User: A phenylalanine on a helix marks this site on the type IV secretory pathway VirD4 components-like protein of Mycobacteroides abscessus. What makes a nanobody better against it?

Target: MTSETPDITAGITDLQSAFSVADTLLSNMTGHDRDDSSYWKAIATIPLAGLLYAVSPAGTGAGIAEARRIAGDREDTAGWLAAADTCNQPLLADALRKLIEYNPRQRASVQLIIQSALQ

Starting nanobody: QLQLVESGGGLVQAGGSLRLSCTASGSVLLMGWFRQGPGKEREFVAVIHGISGGTYYVDSVKGRFTISRDNAKNTLYLQMNSLKSEDTAVYYCAAKTAEDLYTFYWGKGTRVTVSS

Predicted structure:
């Protein structure tokens, strides 16, 4: 029996679907369509896809609520690193770890975009 | 090592059009264009994600530039219409691969000059 739930991560099974969901969330952002954010949206797609994959059935299965919890505290890196450690896609795991390694300005910009996309 | 080869730059009158191309030697996760004008820092222009096809543009080029990809030729295009003098720059093809997300691979660039 397959449940057709509103959890957007439920259909994530691979890189293609993870990136497709990430692009959908970024394209649906409201009140955040300012010109200076376009570069950061483009950069944010990869770590967002990684977070979504990590909480999807291909990962922990915890769903979008867990992604929101991880993204909601930009000062706490433990959730992001835990997501990377459970991710069985090396590309996406590396993307999650790379986000933590960005300089503070880049990291803050990317994290803000991700947090907003998940709301 | 991923190789990126740009072409299509040149001299064009304001209001004119050019089409830039970039051929990649292997699979890429993200491809795009950056540009560097005289005395300026390199700036983002446009990107297309190789897996999803999603596109993103800097606001100054929205509606004038279109990024696209020919999967059969492993080639990225930038169609530049309604060119302005501020579009004068060296345009660089850039990519990230699935195997290395930490760095952009860069082409050597192709020069675009827009004269008034």
């Amino acid at each position: 029996m397959t449940s057709e739930t509103p959890d957007i991560t439920a259909g994530i099974t691979d890189l293609q679907s993870a990136f497709s969901v990430a692009d959908t969330l970024l394209s649906n952002m409201t009140g955040h369509d300012r010109d200076d954010s376009s570069y950061w949206k483009a950069i944010a797609t990869i770590p967002l896809a990684g977070l979504l994959y990590a909480v999807s059935p291909a990962g922990t299965g915890a769903g979008i609520a867990e992604a929101r919890r991880i993204a909601g505290d930009r000062e706490d890196t433990a959730g992001w690193l835990a997501a990377a450690d459970t991710c069985n896609q090396p590309l996406l795991a590396d993307a999650l770890r790379k986000l933590i390694e960005y300089n503070p300005r880049q990291r803050a910009s990317v994290q803000l975009i991700i947090q907003s996309a998940l709301q | 090592q991923l190789q990126l080869v740009e072409s299509g730059g040149g001299l064009v009158q304001a209001g004119g059009s050019l089409r830039l191309s970039c051929t990649a030697s292997g699979s890429v996760l993200l491809m795009g264009w950056f540009r560097q004008g005289p005395g300026k820092e390199r700036e983002f222009v446009a990107v297309i994600h190789g897996i999803s096809g999603g596109t993103y543009y800097v606001d100054s080029v929205k509606g004038r530039f279109t990024i696209s990809r020919d999967n059969a030729k492993n080639t990225l295009y930038l169609q530049m219409n309604s060119l302005k003098s501020e579009d004068t720059a060296v345009y660089y093809c850039a990519a990230k691969t699935a195997e290395d997300l930490y760095t952009f691979y860069w082409g050597k660039g192709t020069r675009v000059t827009v004269s008034s």

Expert: All structures and binding outcomes here are computed, not measured. Numbering is sequential along each chain, not by antibody convention. Mutated residues are the binder's, and the residues they touch are the target's. Each trial builds on the running best and is compared with it.

User: L29 rests on target I46 and L91, and binder Y102 on K98. Tell me what L29->Q with Y102->N does to affinity.

Expert: Lowers it, the prediction says. No reliable pose emerges, but both polar replacements probably give up hydrophobic contact.

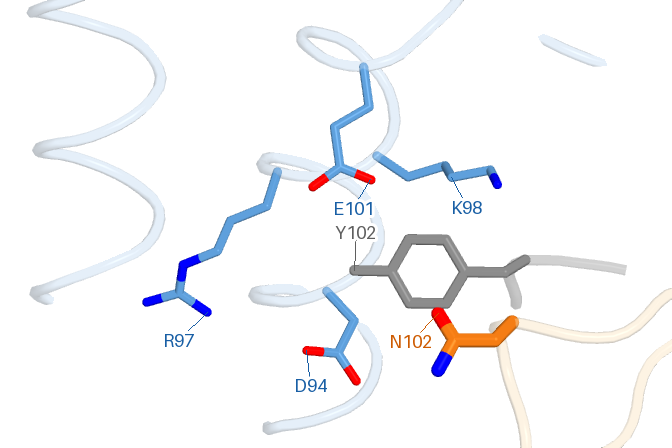
Y102->N overlaid on the earlier pose near target K98 and E101, with the old side chain gray, the new orange and target residues blue. The close-ups each come from a single predicted structure, whose polar contacts are dashed; the description keeps to bonds found in a majority of the models.

User: H49 hydrogen-bonds to target T45 and the A42 backbone. Is H49->A likely to reinforce the interaction?

Expert: No, it likely undermines it. The pose is uncertain, though alanine's side chain cannot make those bonds.

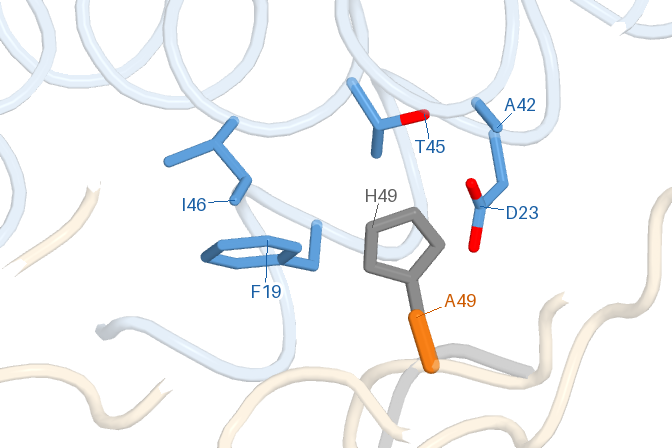
H49->A overlaid on the earlier pose, near target A42 and T45.

User: And H49->N, replacing that same hydrogen-bonding histidine: help, hindrance or neither?

Expert: A large predicted help, and the new running best. N49 lies against target F19, while binder L30 gains I46 and binder Y56 gains packing against L26 and T45. A compact polar residue may let its neighbours settle closer while filling space that alanine leaves empty.

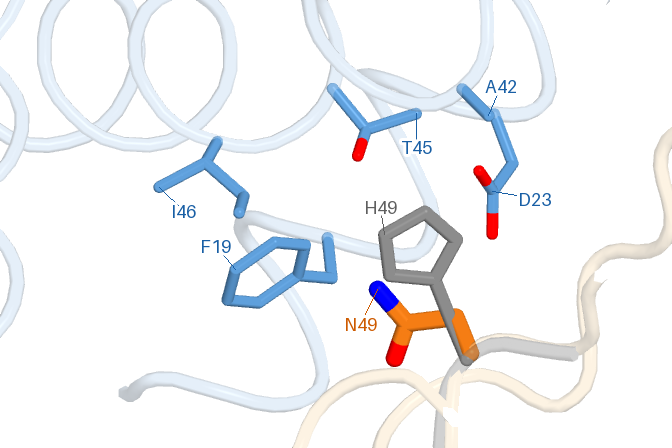
H49->N near target F19, A42 and T45.

User: N49 touches target F19, and A98 grazes L91. With N49->W and A98->V, does the binder hold on differently?

Expert: Yes, its predicted hold is far weaker. There is no dependable pose; crowding by tryptophan is plausible, but valine may contribute.

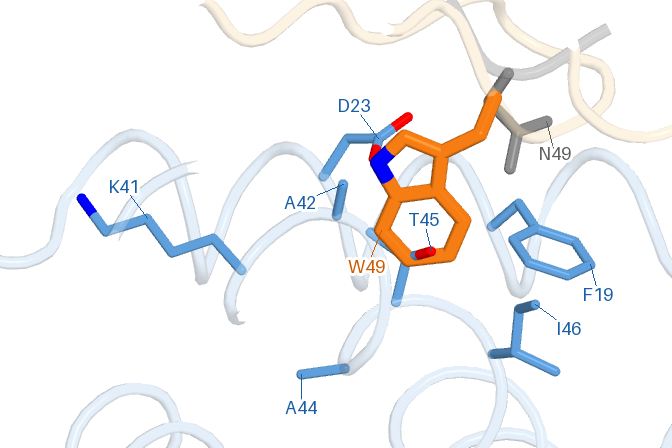
N49->W overlaid on the earlier pose, near target F19 and T45.

User: Neither G50 nor K96 steadily touches the target. What is the expected effect of G50->W with K96->E?

Expert: Expected to enhance binding, so both carry forward. W50 finds no steady partner, and E96 only brushes target I43 and I46. Other contacts shift, with binder V47 gaining A42, but none clearly explains the improvement.

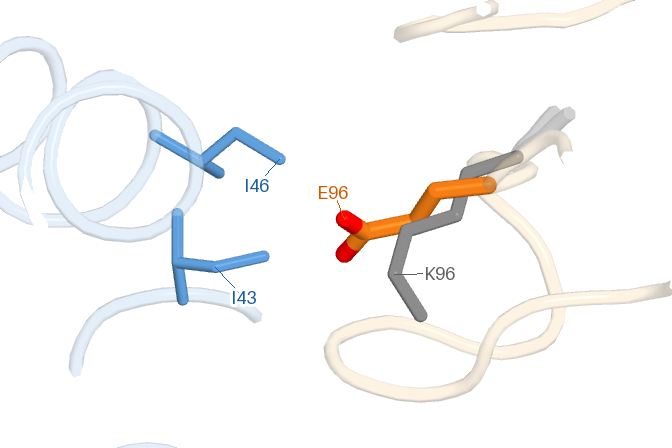
K96->E near target I43 and I46.

User: L30 leans on target I46, which E96 just reaches. Tell me what L30->M with E96->M does to affinity.

Expert: Raises predicted affinity, giving a new running best. Both methionines meet I46, and binder Y102 gains I43. Flexible nonpolar chains probably suit these isoleucines, though neither mutation is tested alone.

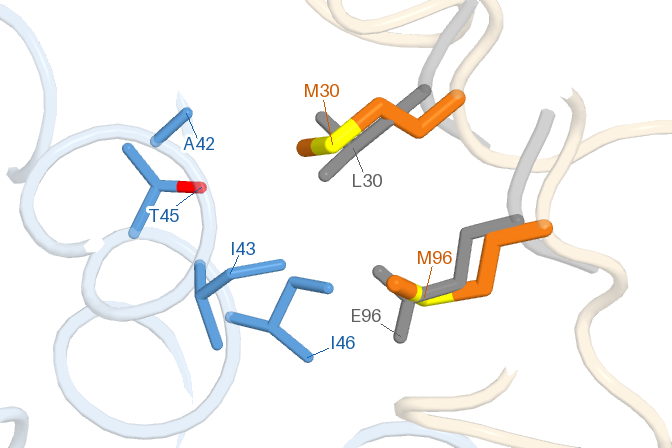
L30->M and E96->M near target I43 and I46.

User: L101 contacts target L91, D94 and A95; F104 contacts Y39 and I43. Is L101->F with F104->I likely to reinforce binding?

Expert: No, it likely undermines it severely. F101 trades L91 for K98, I104 loses I43, and binder M96 and Y102 both leave I46. The pair seems to disrupt the covering of the hydrophobic patch.

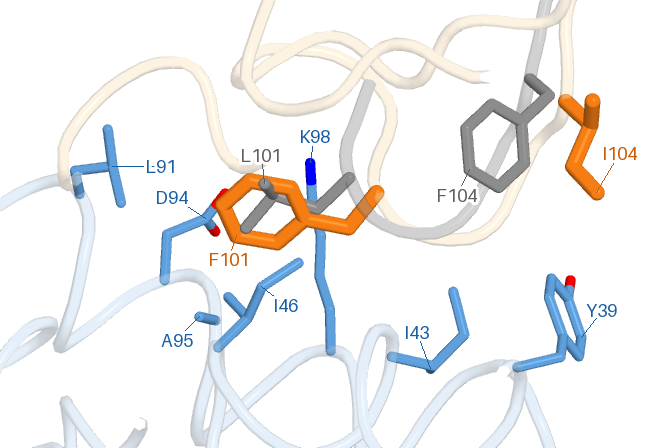
L101->F and F104->I near target Y39, I43 and A95.

User: L29 touches target F19 and I46. Y56 hydrogen-bonds to D23 and lies against L26, K41, A42 and T45. Your verdict on L29->Y with Y56->I?

Expert: A predicted hindrance. Y29 keeps only I46, while I56 touches S38, K41 and A42. Losing the D23 bond may matter, as may binder M30 and M96 slipping off I46.

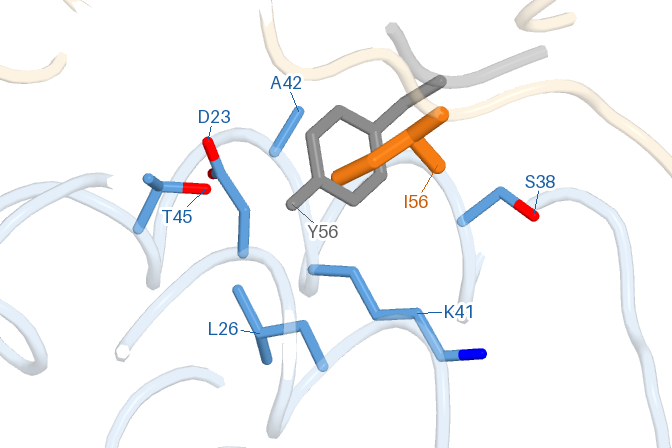
Y56->I near target D23, K41 and A42.

User: Binder Y102 nestles among target I43, I46, P47, A95, K98 and Y102, hydrogen-bonding to the A95 backbone. If we swap in Y102->F, plus L29->M beside F19 and I46, does the hold change?

Expert: Not really; it is predicted to be much the same, so the running best stays. M29 keeps leucine's partners, and F102 keeps all but A95. The hydroxyl's bond appears dispensable.

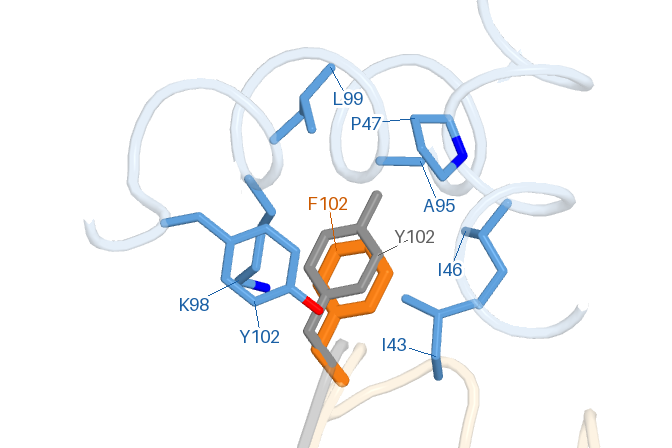
Binder Y102->F near target P47, A95 and Y102.

User: V28 has no steady target contact. What is the expected effect of V28->T?

Expert: Essentially none is expected, and it is not kept. The similarly sized threonine also stays off the target.

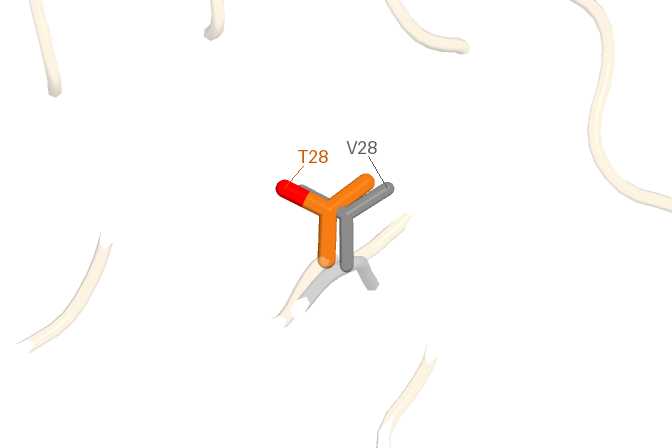
V28->T, with no target residue close enough to draw.

User: Tell me what Y102->V does to affinity, given that tyrosine's seat among target I43, I46, P47 and their neighbours.

Expert: Lowers it, as modelled. Valine reaches only the target's own Y102. Since phenylalanine is tolerated, the ring's reach probably matters.

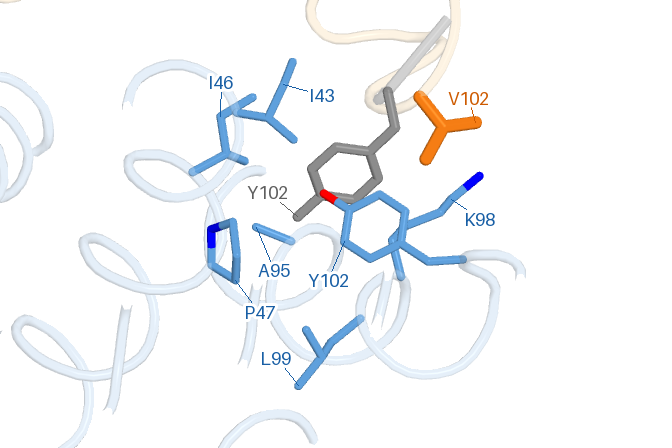
Binder Y102->V near target I43, P47 and Y102.

User: L29 bridges target F19 and I46. Is L29->I likely to reinforce the interaction?

Expert: No, it likely leaves it as is, and leucine stays. I29 touches L91 instead, suggesting that similar aliphatic chains can sit here in different ways.

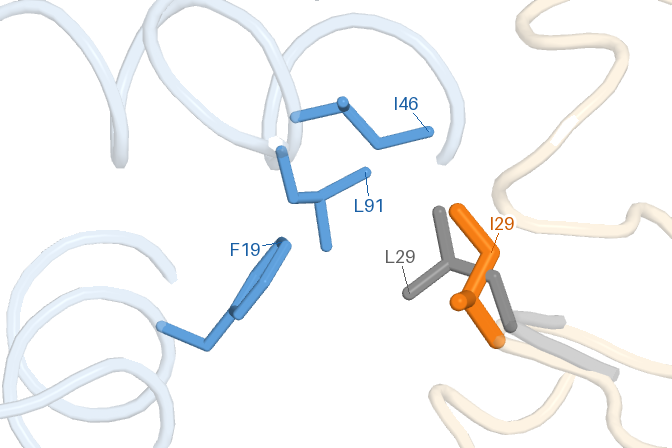
L29->I near target F19, I46 and L91.

User: S52 touches target F19 and hydrogen-bonds to D23; M96 rests on I46. Is S52->V with M96->V a help, a hindrance or neither?

Expert: A large predicted hindrance. V52 contacts Q16 and F19 but cannot bond to D23, and V96 scarcely reaches I46. Both the lost polar partner and the shorter reach could contribute.

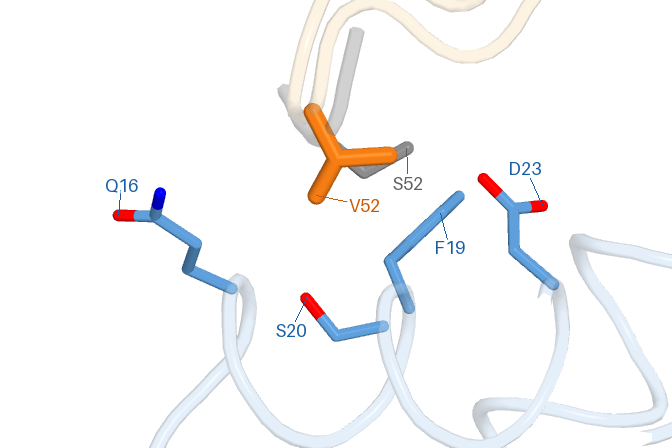
S52->V near target Q16, F19 and D23.

User: I51 covers target L15, Q16 and F19, while G54 skims D23. Does the binder hold on differently with I51->H and G54->K?

Expert: Yes, its predicted hold weakens. K54 meets D23 and hydrogen-bonds to target S27, but H51 keeps only F19. The new polar contacts apparently fail to offset the lost packing.

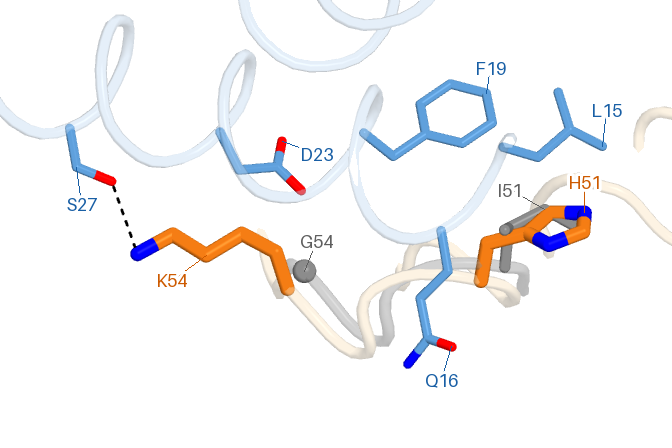
I51->H and G54->K near target F19, D23 and S27.

User: What is the expected effect of I51->F, at that same patch of L15, Q16 and F19?

Expert: No real effect is expected, so isoleucine stays. F51 retains L15 and F19, which may be the contacts that count.

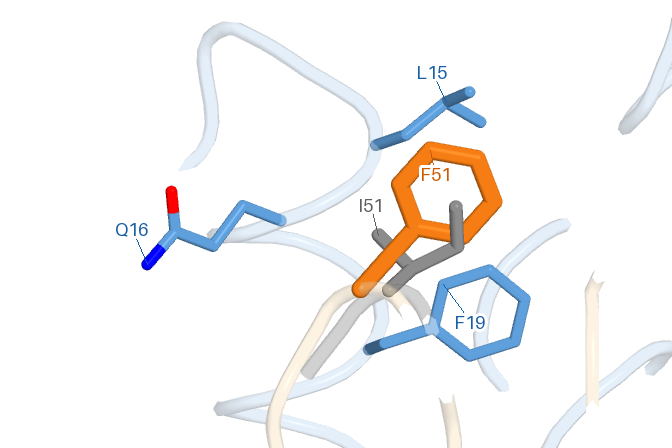
I51->F near target L15, Q16 and F19.

User: L101 sits against target L91, D94 and A95, and F104 against Y39 and I43. Tell me what L101->S with F104->H does to affinity.

Expert: Lowers predicted affinity. S101 merely grazes D94, A95 and K98, while H104 hydrogen-bonds to Y39 but loses I43. That bond probably cannot replace the nonpolar contact.

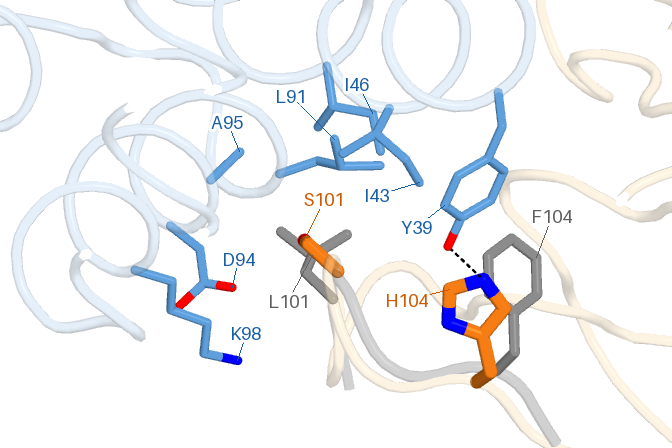
L101->S and F104->H near target Y39, D94 and A95.

User: Binder Y102 and F104 share target I43. Is Y102->W with F104->I likely to reinforce the interaction?

Expert: No, it likely undermines it. Both lose I43, W102 also loses A95, and I104 hardly reaches Y39. Poorer packing is a plausible cause, though the blame cannot be divided.

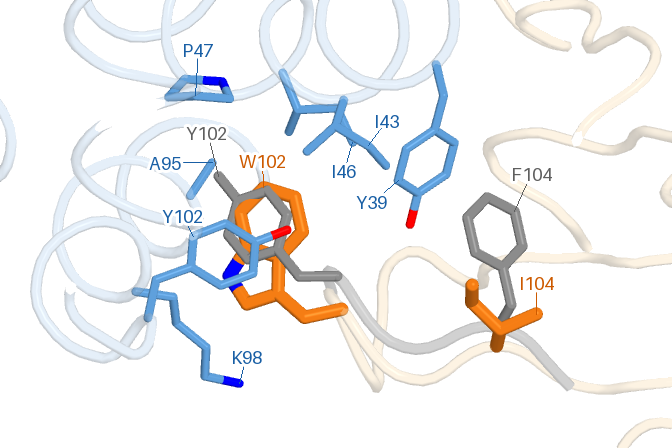
Y102->W and F104->I near target Y39, I43 and A95.

User: Which design is best overall, and what does this target want?

Expert: The best carries H49->N, G50->W, L30->M and, by way of glutamate, K96->M. It is predicted to bind far better than the start, with a confidently modelled interface.

Sequence: QLQLVESGGGLVQAGGSLRLSCTASGSVLMMGWFRQGPGKEREFVAVINWISGGTYYVDSVKGRFTISRDNAKNTLYLQMNSLKSEDTAVYYCAAMTAEDLYTFYWGKGTRVTVSS

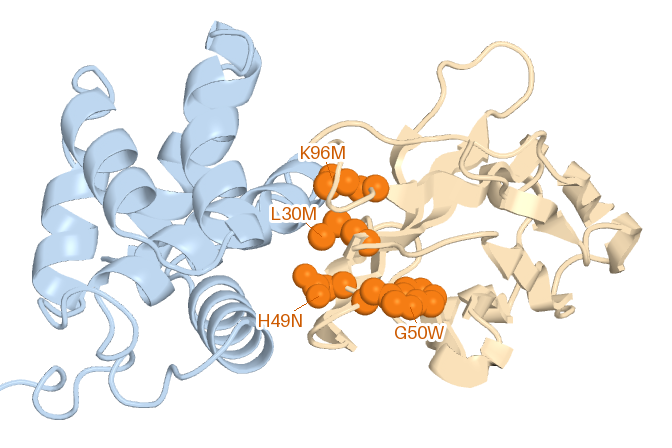
The final complex, with the target pale blue, the binder pale orange and side chains that differ from the start as orange spheres.

The predictions favor nonpolar cover for target F19, I43 and I46: on the binder, a medium aliphatic chain at 29, methionines at 30 and 96, isoleucine or phenylalanine at 51, and tyrosine or phenylalanine at 102. At 49 they prefer asparagine to histidine or alanine.

On the evidence of paired mutations, they also favor keeping binder S52 and Y56, whose hydroxyls bond to target D23, along with binder L101 against target L91 and A95, and binder F104 against target Y39 and I43. Binder F34, F44 and Y57 meet the target around S38 and Y39 but are never varied.

They disfavor shrinking binder residue 102 and, less certainly, adding bulk at 49, removing D23's partners or putting polar side chains on the hydrophobic contacts.